The binder covers a mostly helical surface of NPY3, an NPH3 family protein from Arabidopsis thaliana, where acidic and basic side chains lie among small nonpolar patches.

The target sequence is: DWWVEDLAELSIDLFKRVVSTIRRKGGVLPEVIGEALEVYAAKRIPGFMIQNDDNDDEEDVMEQRSLLETLVSMLPSEKQSVSCGFLIKLLKSSVSFECGEEERKELSRRIGEKLEEANVGDLLIRAPEGGETVYDIDIVETLIDEFVTQTEKRDELDCSDDINDSSKANVAKLIDGYLAEISRIETNLSTTKFITIAEKVSTFPRQSHDGVYRAIDMFLKQHPGITKSEKKSSSKLMDCRKLSPEACAHAVQNERLPLRVVVQILFFEQVR

The starting binder is a nanobody: AVQLQASGGGFVQPGGSLRLSCAASGFEFDNYDMNWFRQAPGKEREFVSSISSSGYSTYYADSVKGRFTISRDNSKNTVYLQMNSLRAEDTATYYCAAQWGYEDSEYQYWGQGTQVTVSS

Backbone model:
Amino acid sequence: DWWVEDLAELSIDLFKRVVSTIRRKGGVLPEVIGEALEVYAAKRIPGFMIQNDDNDDEEDVMEQRSLLETLVSMLPSEKQSVSCGFLIKLLKSSVSFECGEEERKELSRRIGEKLEEANVGDLLIRAPEGGETVYDIDIVETLIDEFVTQTEKRDELDCSDDINDSSKANVAKLIDGYLAEISRIETNLSTTKFITIAEKVSTFPRQSHDGVYRAIDMFLKQHPGITKSEKKSSSKLMDCRKLSPEACAHAVQNERLPLRVVVQILFFEQVR
Amino acid sequence: AVQLQASGGGFVQPGGSLRLSCAASGFEFDNYDMNWFRQAPGKEREFVSSISSSGYSTYYADSVKGRFTISRDNSKNTVYLQMNSLRAEDTATYYCAAQWGYEDSEYQYWGQGTQVTVSS
């Protein structure tokens, strides 16, 4: 607590030495170490708390890269020691300061372990210059893949299904919201990319498919030039039987949807 | 039943501040963009501000940019409008509205409004 702010005043070399000594002696919970890292990062990394523009293009990139790589190496392995939001901020900084692939991979793995804790805004990570989109969509695919991989491992080890289902439900809601937001923002988002992301979480439990429907509708509205085949493929992402009456009422009047989908919704509403 | 209960209006002098709230119930708040509109006596209703369902994207009418801030708290099913540097022309009844899509003409639910009066 009191010493966390004092440590943020140290050079990175001294900070690492002090934290390493504290960890070696024991008696400090991993989440306290994680807090120390977060406070340090917030104070010493330019723009860490607010990452929505280009970073410095000065000669300091090497120095910030080294600092960031050191902080990543110091992360406690315990899942609860650091927040998902903190890990994502580290990932955003690692892209900006061109950290090594191993550090980015480790951050992605850690984020995947707790992806259900992320917000949509956390997933809006600035794309590298020269890309087709403003935000990096491939990195989000990687994060989802890490979550899926780790969830599959937990299933194989016969871990509690209640915890897994809750995590999957939260991630499904997160990704539905992400797809809706990115569809609103990105005029160059391809149908293939939209579907690829949506399919990764398509079997996850959901209270309803209203979020999936809304994401599809946002995509269709923002991309009016897509083909009939693409509309059909996108519309297959939702299960019409799982739409709420509210969503069904909206969808049956939605001219962006394929007629066959509207007919299916009407059919299922009558038998419901 | 669906309800949008707007509150926080009142009388304020020019240059003052007010914070409007709109509490939602009866629908899945997280799936809706939320909007503020206003209507002064004898004038048409006009757009003030919008916030996406996630809270990430915000939009403002030119007349209020830099002075008003929209926000939302999905855990409380509530959208807010912080109004600073208020002017006489901001006098109006302020309405919140829920929008499924981002189409301007499709607002599924409307609140009853709260009166804001800016006067010396």

Residues are numbered sequentially along each chain, not by an antibody scheme. All structures and outcomes are computed rather than measured, with each change in binding reflecting how a structure prediction model rates that variant's interface.

All three binding loops of the nanobody reach the target. In CDR1, D30 pairs with the target's K173, and D33 with its R184 and R214. CDR2 gathers around the target's E181, while CDR3 lays aromatic rings along the helix bearing R214. Each step edits the baseline, the best design so far.

## Step 1: Y56W

What happens when Y56W puts a larger ring in CDR2? Computed binding stays about the same, so the baseline keeps tyrosine. Both rings rest against the target's G121, L124 and E181. Tryptophan gives up the target's I185 and a hydrogen bond to Y135, leaning on Y135 and Q51 instead, apparently an even trade.

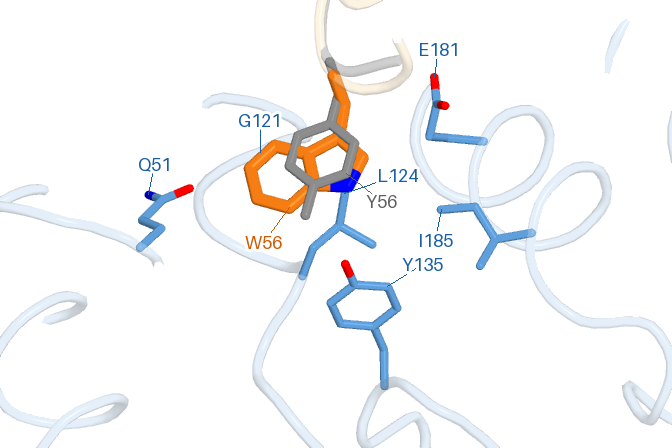
Y56W is shown with the old side chain in gray, the new one in orange, and target residues including L124, Y135 and I185 in blue. These views use one predicted model apiece and draw its polar contacts as dashes; the discussion ignores those that don't recur across predictions.

## Step 2: N35G

Does it matter if N35G removes a side chain from CDR1? The modelled interaction is essentially unchanged, and the edit is dropped. Neither asparagine nor glycine keeps a lasting contact with the target here.

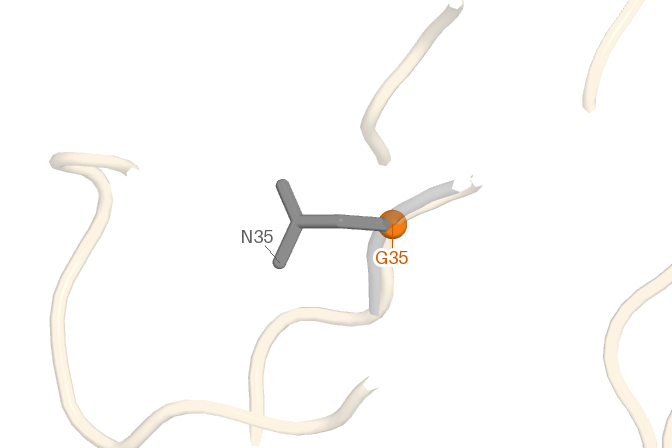
N35G is shown with no target residue near enough to draw.

## Step 3: S53E

How does the design respond when S53E brings a negative charge into CDR2? It is predicted to bind far better and becomes the baseline. Serine makes a hydrogen bond to the target's R214, whereas the longer glutamate lies against that arginine and forms a salt bridge.

The binder's Y102 also settles against R214 and hydrogen-bonds to its backbone, while the binder's S54 fits closer to the target's E181. The gain plausibly comes from both the charge pairing and this tighter fit nearby.

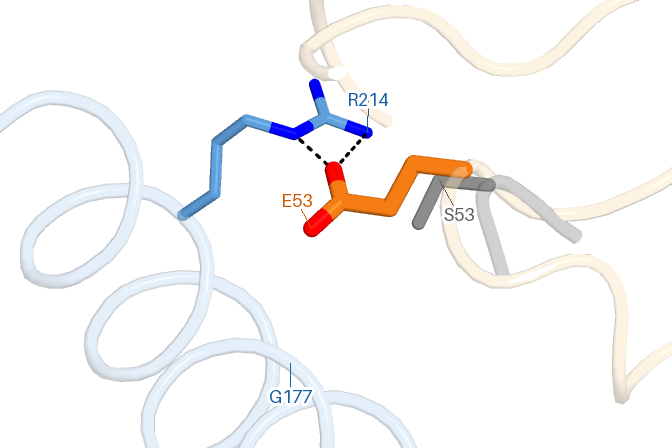
S53E is shown beside the target's G177 and R214.

## Step 4: E53Q, W100F and D104P

What follows from E53Q in CDR2, together with W100F and D104P in CDR3? Computed binding goes up slightly, and all three edits are carried forward.

Neutral glutamine replaces the salt bridge to the target's R214 with a hydrogen bond. Phenylalanine keeps tryptophan's seat among the target's D210, Y213, R214, A247 and H250, though it no longer reaches E246. Binder position 104 has no stable target contact before or after, but proline may stiffen the loop. Because the edits arrive together, none can take the credit alone.

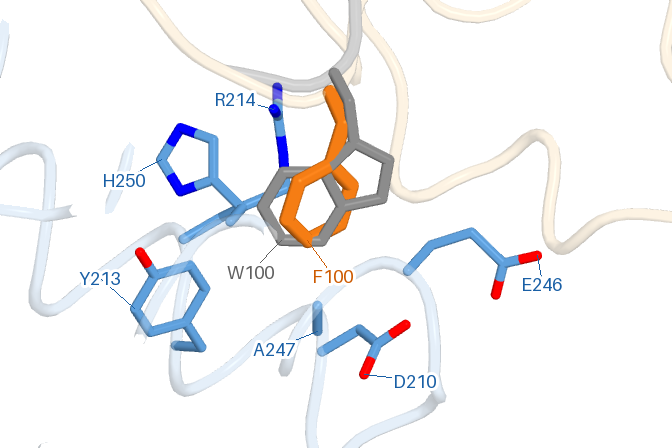
W100F is shown among the target's D210, Y213, R214, E246, A247 and H250.

## Step 5: E28D, N35G and Q53T

Where do three shorter side chains lead, with E28D and N35G in CDR1 and Q53T in CDR2? By the model, the design is about as likely to bind as before, and the baseline stands.

Aspartate loses glutamate's contacts with the target's Q207 and S208, but also escapes the like charge of D210, so the effects may cancel. Threonine only grazes the target's R214, where glutamine makes a hydrogen bond. Glycine remains off the interface.

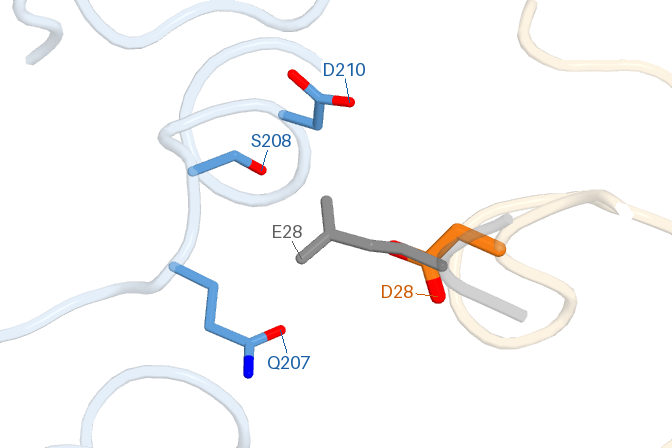
E28D is shown with the target's Q207, S208 and D210.

## Step 6: D30E and Q53S

What if D30E lengthens an acid in CDR1 while Q53S restores serine in CDR2? Predicted binding hardly moves, and neither edit is kept. Either acid forms a salt bridge with the target's K173, and serine hydrogen-bonds to its R214 as glutamine does. Some contacts elsewhere lapse without evident cost, including the salt bridge from the binder's D33 to the target's R184.

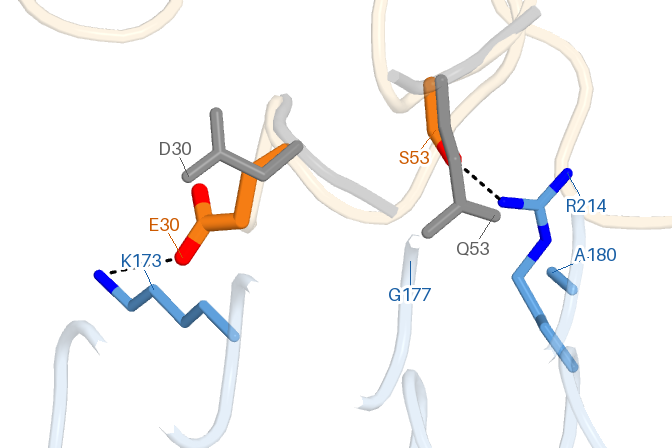
D30E and Q53S are shown with the target's K173, G177, A180 and R214.

## Step 7: Y56W and Q108N

How does Y56W fare on this baseline, joined by Q108N in CDR3? The modelled interaction is about as strong as before, so the pair is set aside. Tryptophan again rests against the target's Y135 instead of hydrogen-bonding to it, and loses I185. Neither amide at binder position 108 holds on to the target.

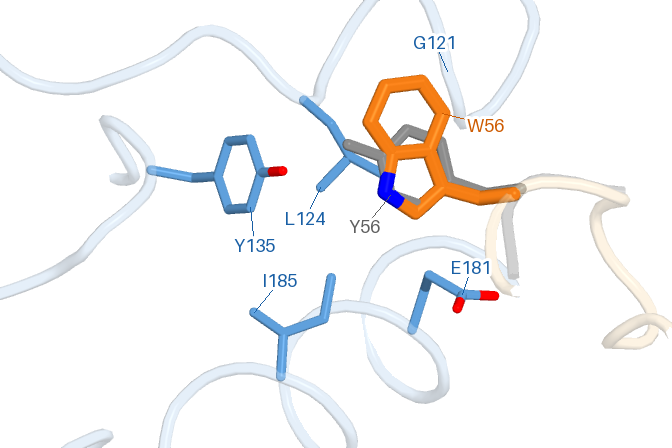
Y56W is shown against the target's G121, L124, Y135, E181 and I185.

## Step 8: E28D, Q53S, Y56W and Q108H

What comes of editing all three loops with E28D, Q53S, Y56W and Q108H? Computed binding stays level, and the baseline is retained.

Histidine adds a hydrogen bond to the target's E246, which also gains contacts from the binder's Y32 and Y109. Aspartate leaves the target's Q207 and S208 and only brushes K173, serine keeps the bond to R214, and tryptophan covers the patch around L124. Added contacts, as at E246, need not bring stronger predicted binding.

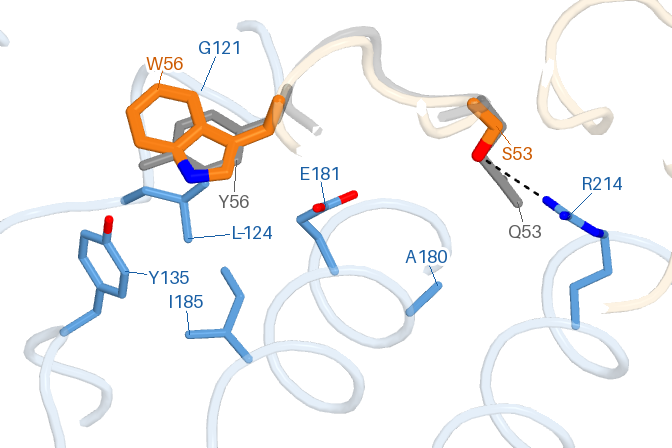
Y56W and Q53S are shown with target residues including L124, Y135, E181 and R214.

## Step 9: E28D, Q53S, Y56W and Q108N

And if E28D, Q53S and Y56W come with Q108N instead? This design is predicted to bind slightly better, and all four edits enter the baseline.

Serine and tryptophan make the same contacts as in the previous step, while the binder's D28 and N108 have no persistent partner. The binder's E103 loses its salt bridge to the target's K221 and engages H250, close to the like charge of D217. Only position 108 differs from the previous variant, yet Q108N brings no gain with Y56W in step 7. The contacts do not explain this small advantage.

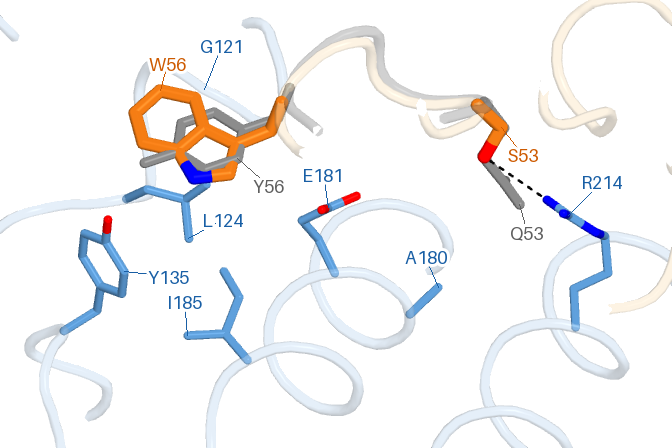
Y56W and Q53S are shown near the target's G121, L124, Y135, E181 and R214.

## Step 10: N35G, W56Y and N108Q

What happens when N35G accompanies two reversals, W56Y and N108Q? The model finds binding about equally likely, and nothing is carried forward. Tyrosine recovers its hydrogen bond to the target's Y135 and its contact with I185, while binder positions 35 and 108 stay disengaged. This patch seems to accept either ring.

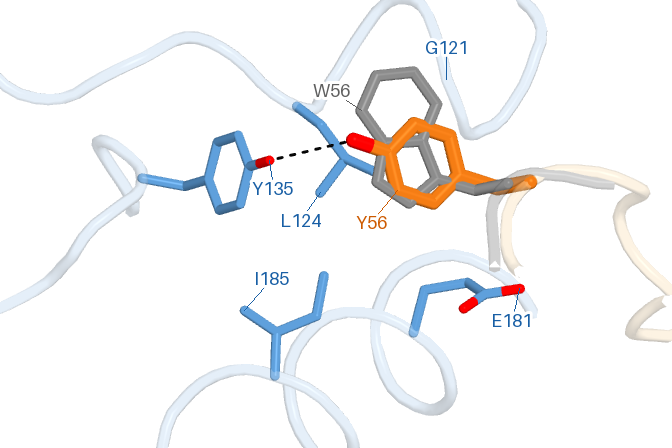
W56Y is shown with the target's G121, L124, Y135, E181 and I185.

## Step 11: N35G and N108H

Does pairing N35G with N108H make a difference? The modelled interaction holds steady, and so does the baseline. Neither position has a lasting target contact before or after. Histidine's bond to the target's E246 from step 8 does not reappear, which suggests that it is not a dependable contact.

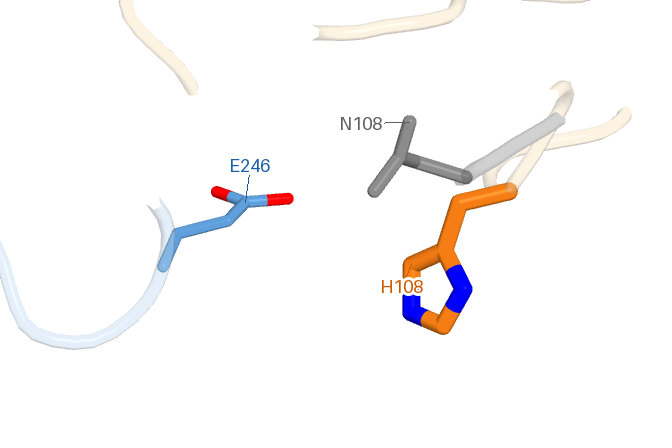
N108H is shown with the target's E246.

## Step 12: N35G, S53N and N108Q

What does S53N do in CDR2, alongside N35G and N108Q? Predicted binding is much the same, and the edits are dropped. Asparagine hydrogen-bonds to the target's R214, as serine and glutamine can, so these neutral polar groups appear broadly interchangeable here. The other two positions still have no regular partner on the target.

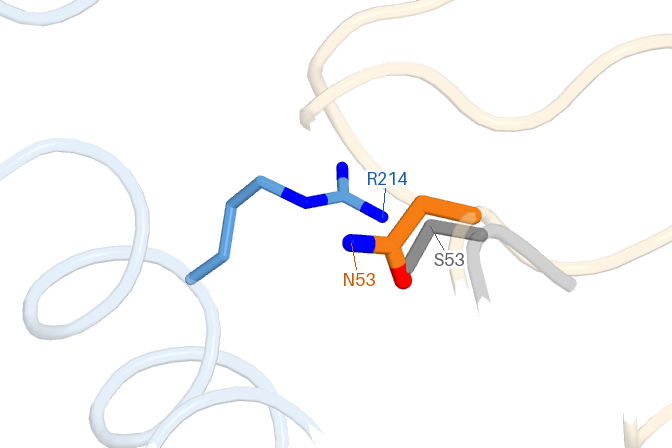
S53N is shown beside the target's R214.

## Step 13: G26R, N35G and N108Q

What if G26R adds a positive charge to CDR1, again with N35G and N108Q? Computed binding shows no real change, leaving the baseline in place. None of these positions engages the target steadily with either residue, which probably explains why even a bulky arginine has so little effect.

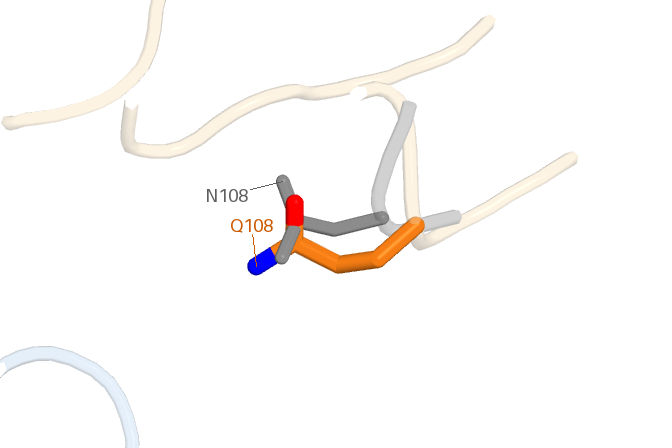
N108Q is shown with no target residue close enough to draw.

## Step 14: E103L

How does the design fare when E103L swaps a CDR3 acid for a hydrophobic side chain? It is predicted to bind about as well, and glutamate stays.

Glutamate makes a salt bridge with the target's R256 and a hydrogen bond to H250, but sits near the acidic D217. Leucine gives up those bonds and lies against the target's H250, Q253 and N254. New packing and relief from repulsion may offset the lost polar contacts.

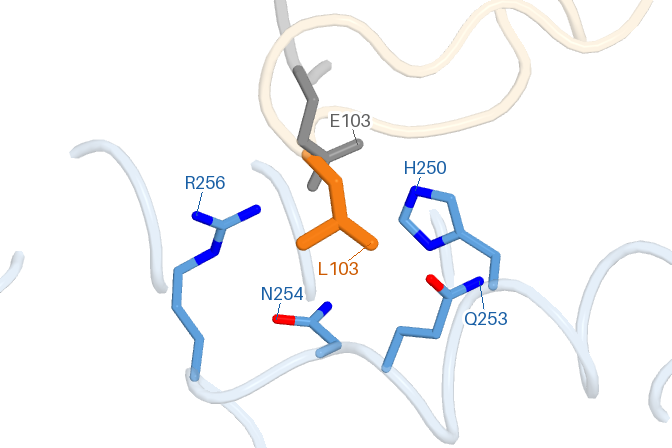
E103L is shown with the target's H250, Q253, N254 and R256.

## What this surface asks of a binder

The best design overall is the one from step 9: AVQLQASGGGFVQPGGSLRLSCAASGFDFDNYDMNWFRQAPGKEREFVSSISSSGWSTYYADSVKGRFTISRDNSKNTVYLQMNSLRAEDTATYYCAAQFGYEPSEYNYWGQGTQVTVSS

It carries E28D, Y56W, W100F, D104P and Q108N, and is predicted to bind far better than the start. Position 53 is back to serine, even though S53E gives the only large single gain. The predicted advantage therefore survives without that salt bridge, and the steps do not isolate which remaining edits sustain it.

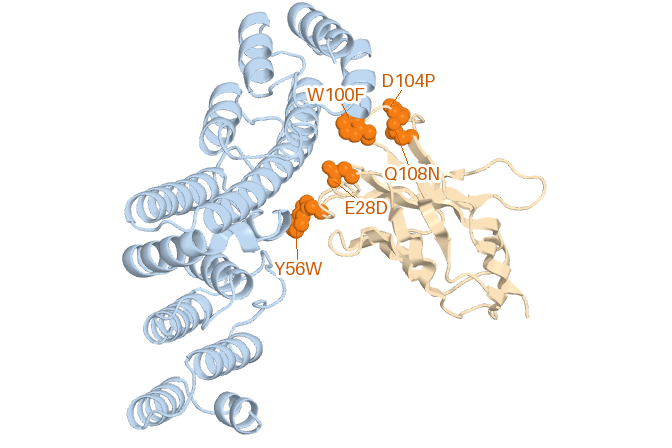
The final complex is shown with the target in pale blue, the binder in pale orange, and side chains that differ from the start as orange spheres.

The predictions favor a binder that surrounds the target's R214. In the best design, the binder's acidic D33 pairs with it, the backbones of N31 and F100 hydrogen-bond to it, and the rings of F100 and Y102 lie against it. Binder position 53 suits a polar side chain: glutamate is strongly favored in the starting design, while serine, glutamine and asparagine all serve in later ones.

Around this center, the favored designs place tyrosine or tryptophan at binder position 56, over the target's L124, and an acid at position 30, facing its K173. The binder's S52, S54 and S57 bond to the target's E181, and its Y32 and Y109 to E246, although no edit tests those residues. Binder position 103 accepts either glutamate or leucine.

No step plainly weakens the modelled interaction, so no side chain is shown to be forbidden. What the predictions discourage is relying on edits away from the interface at binder positions 26 and 35, or assuming that a bigger ring or an extra hydrogen bond is a gain in itself.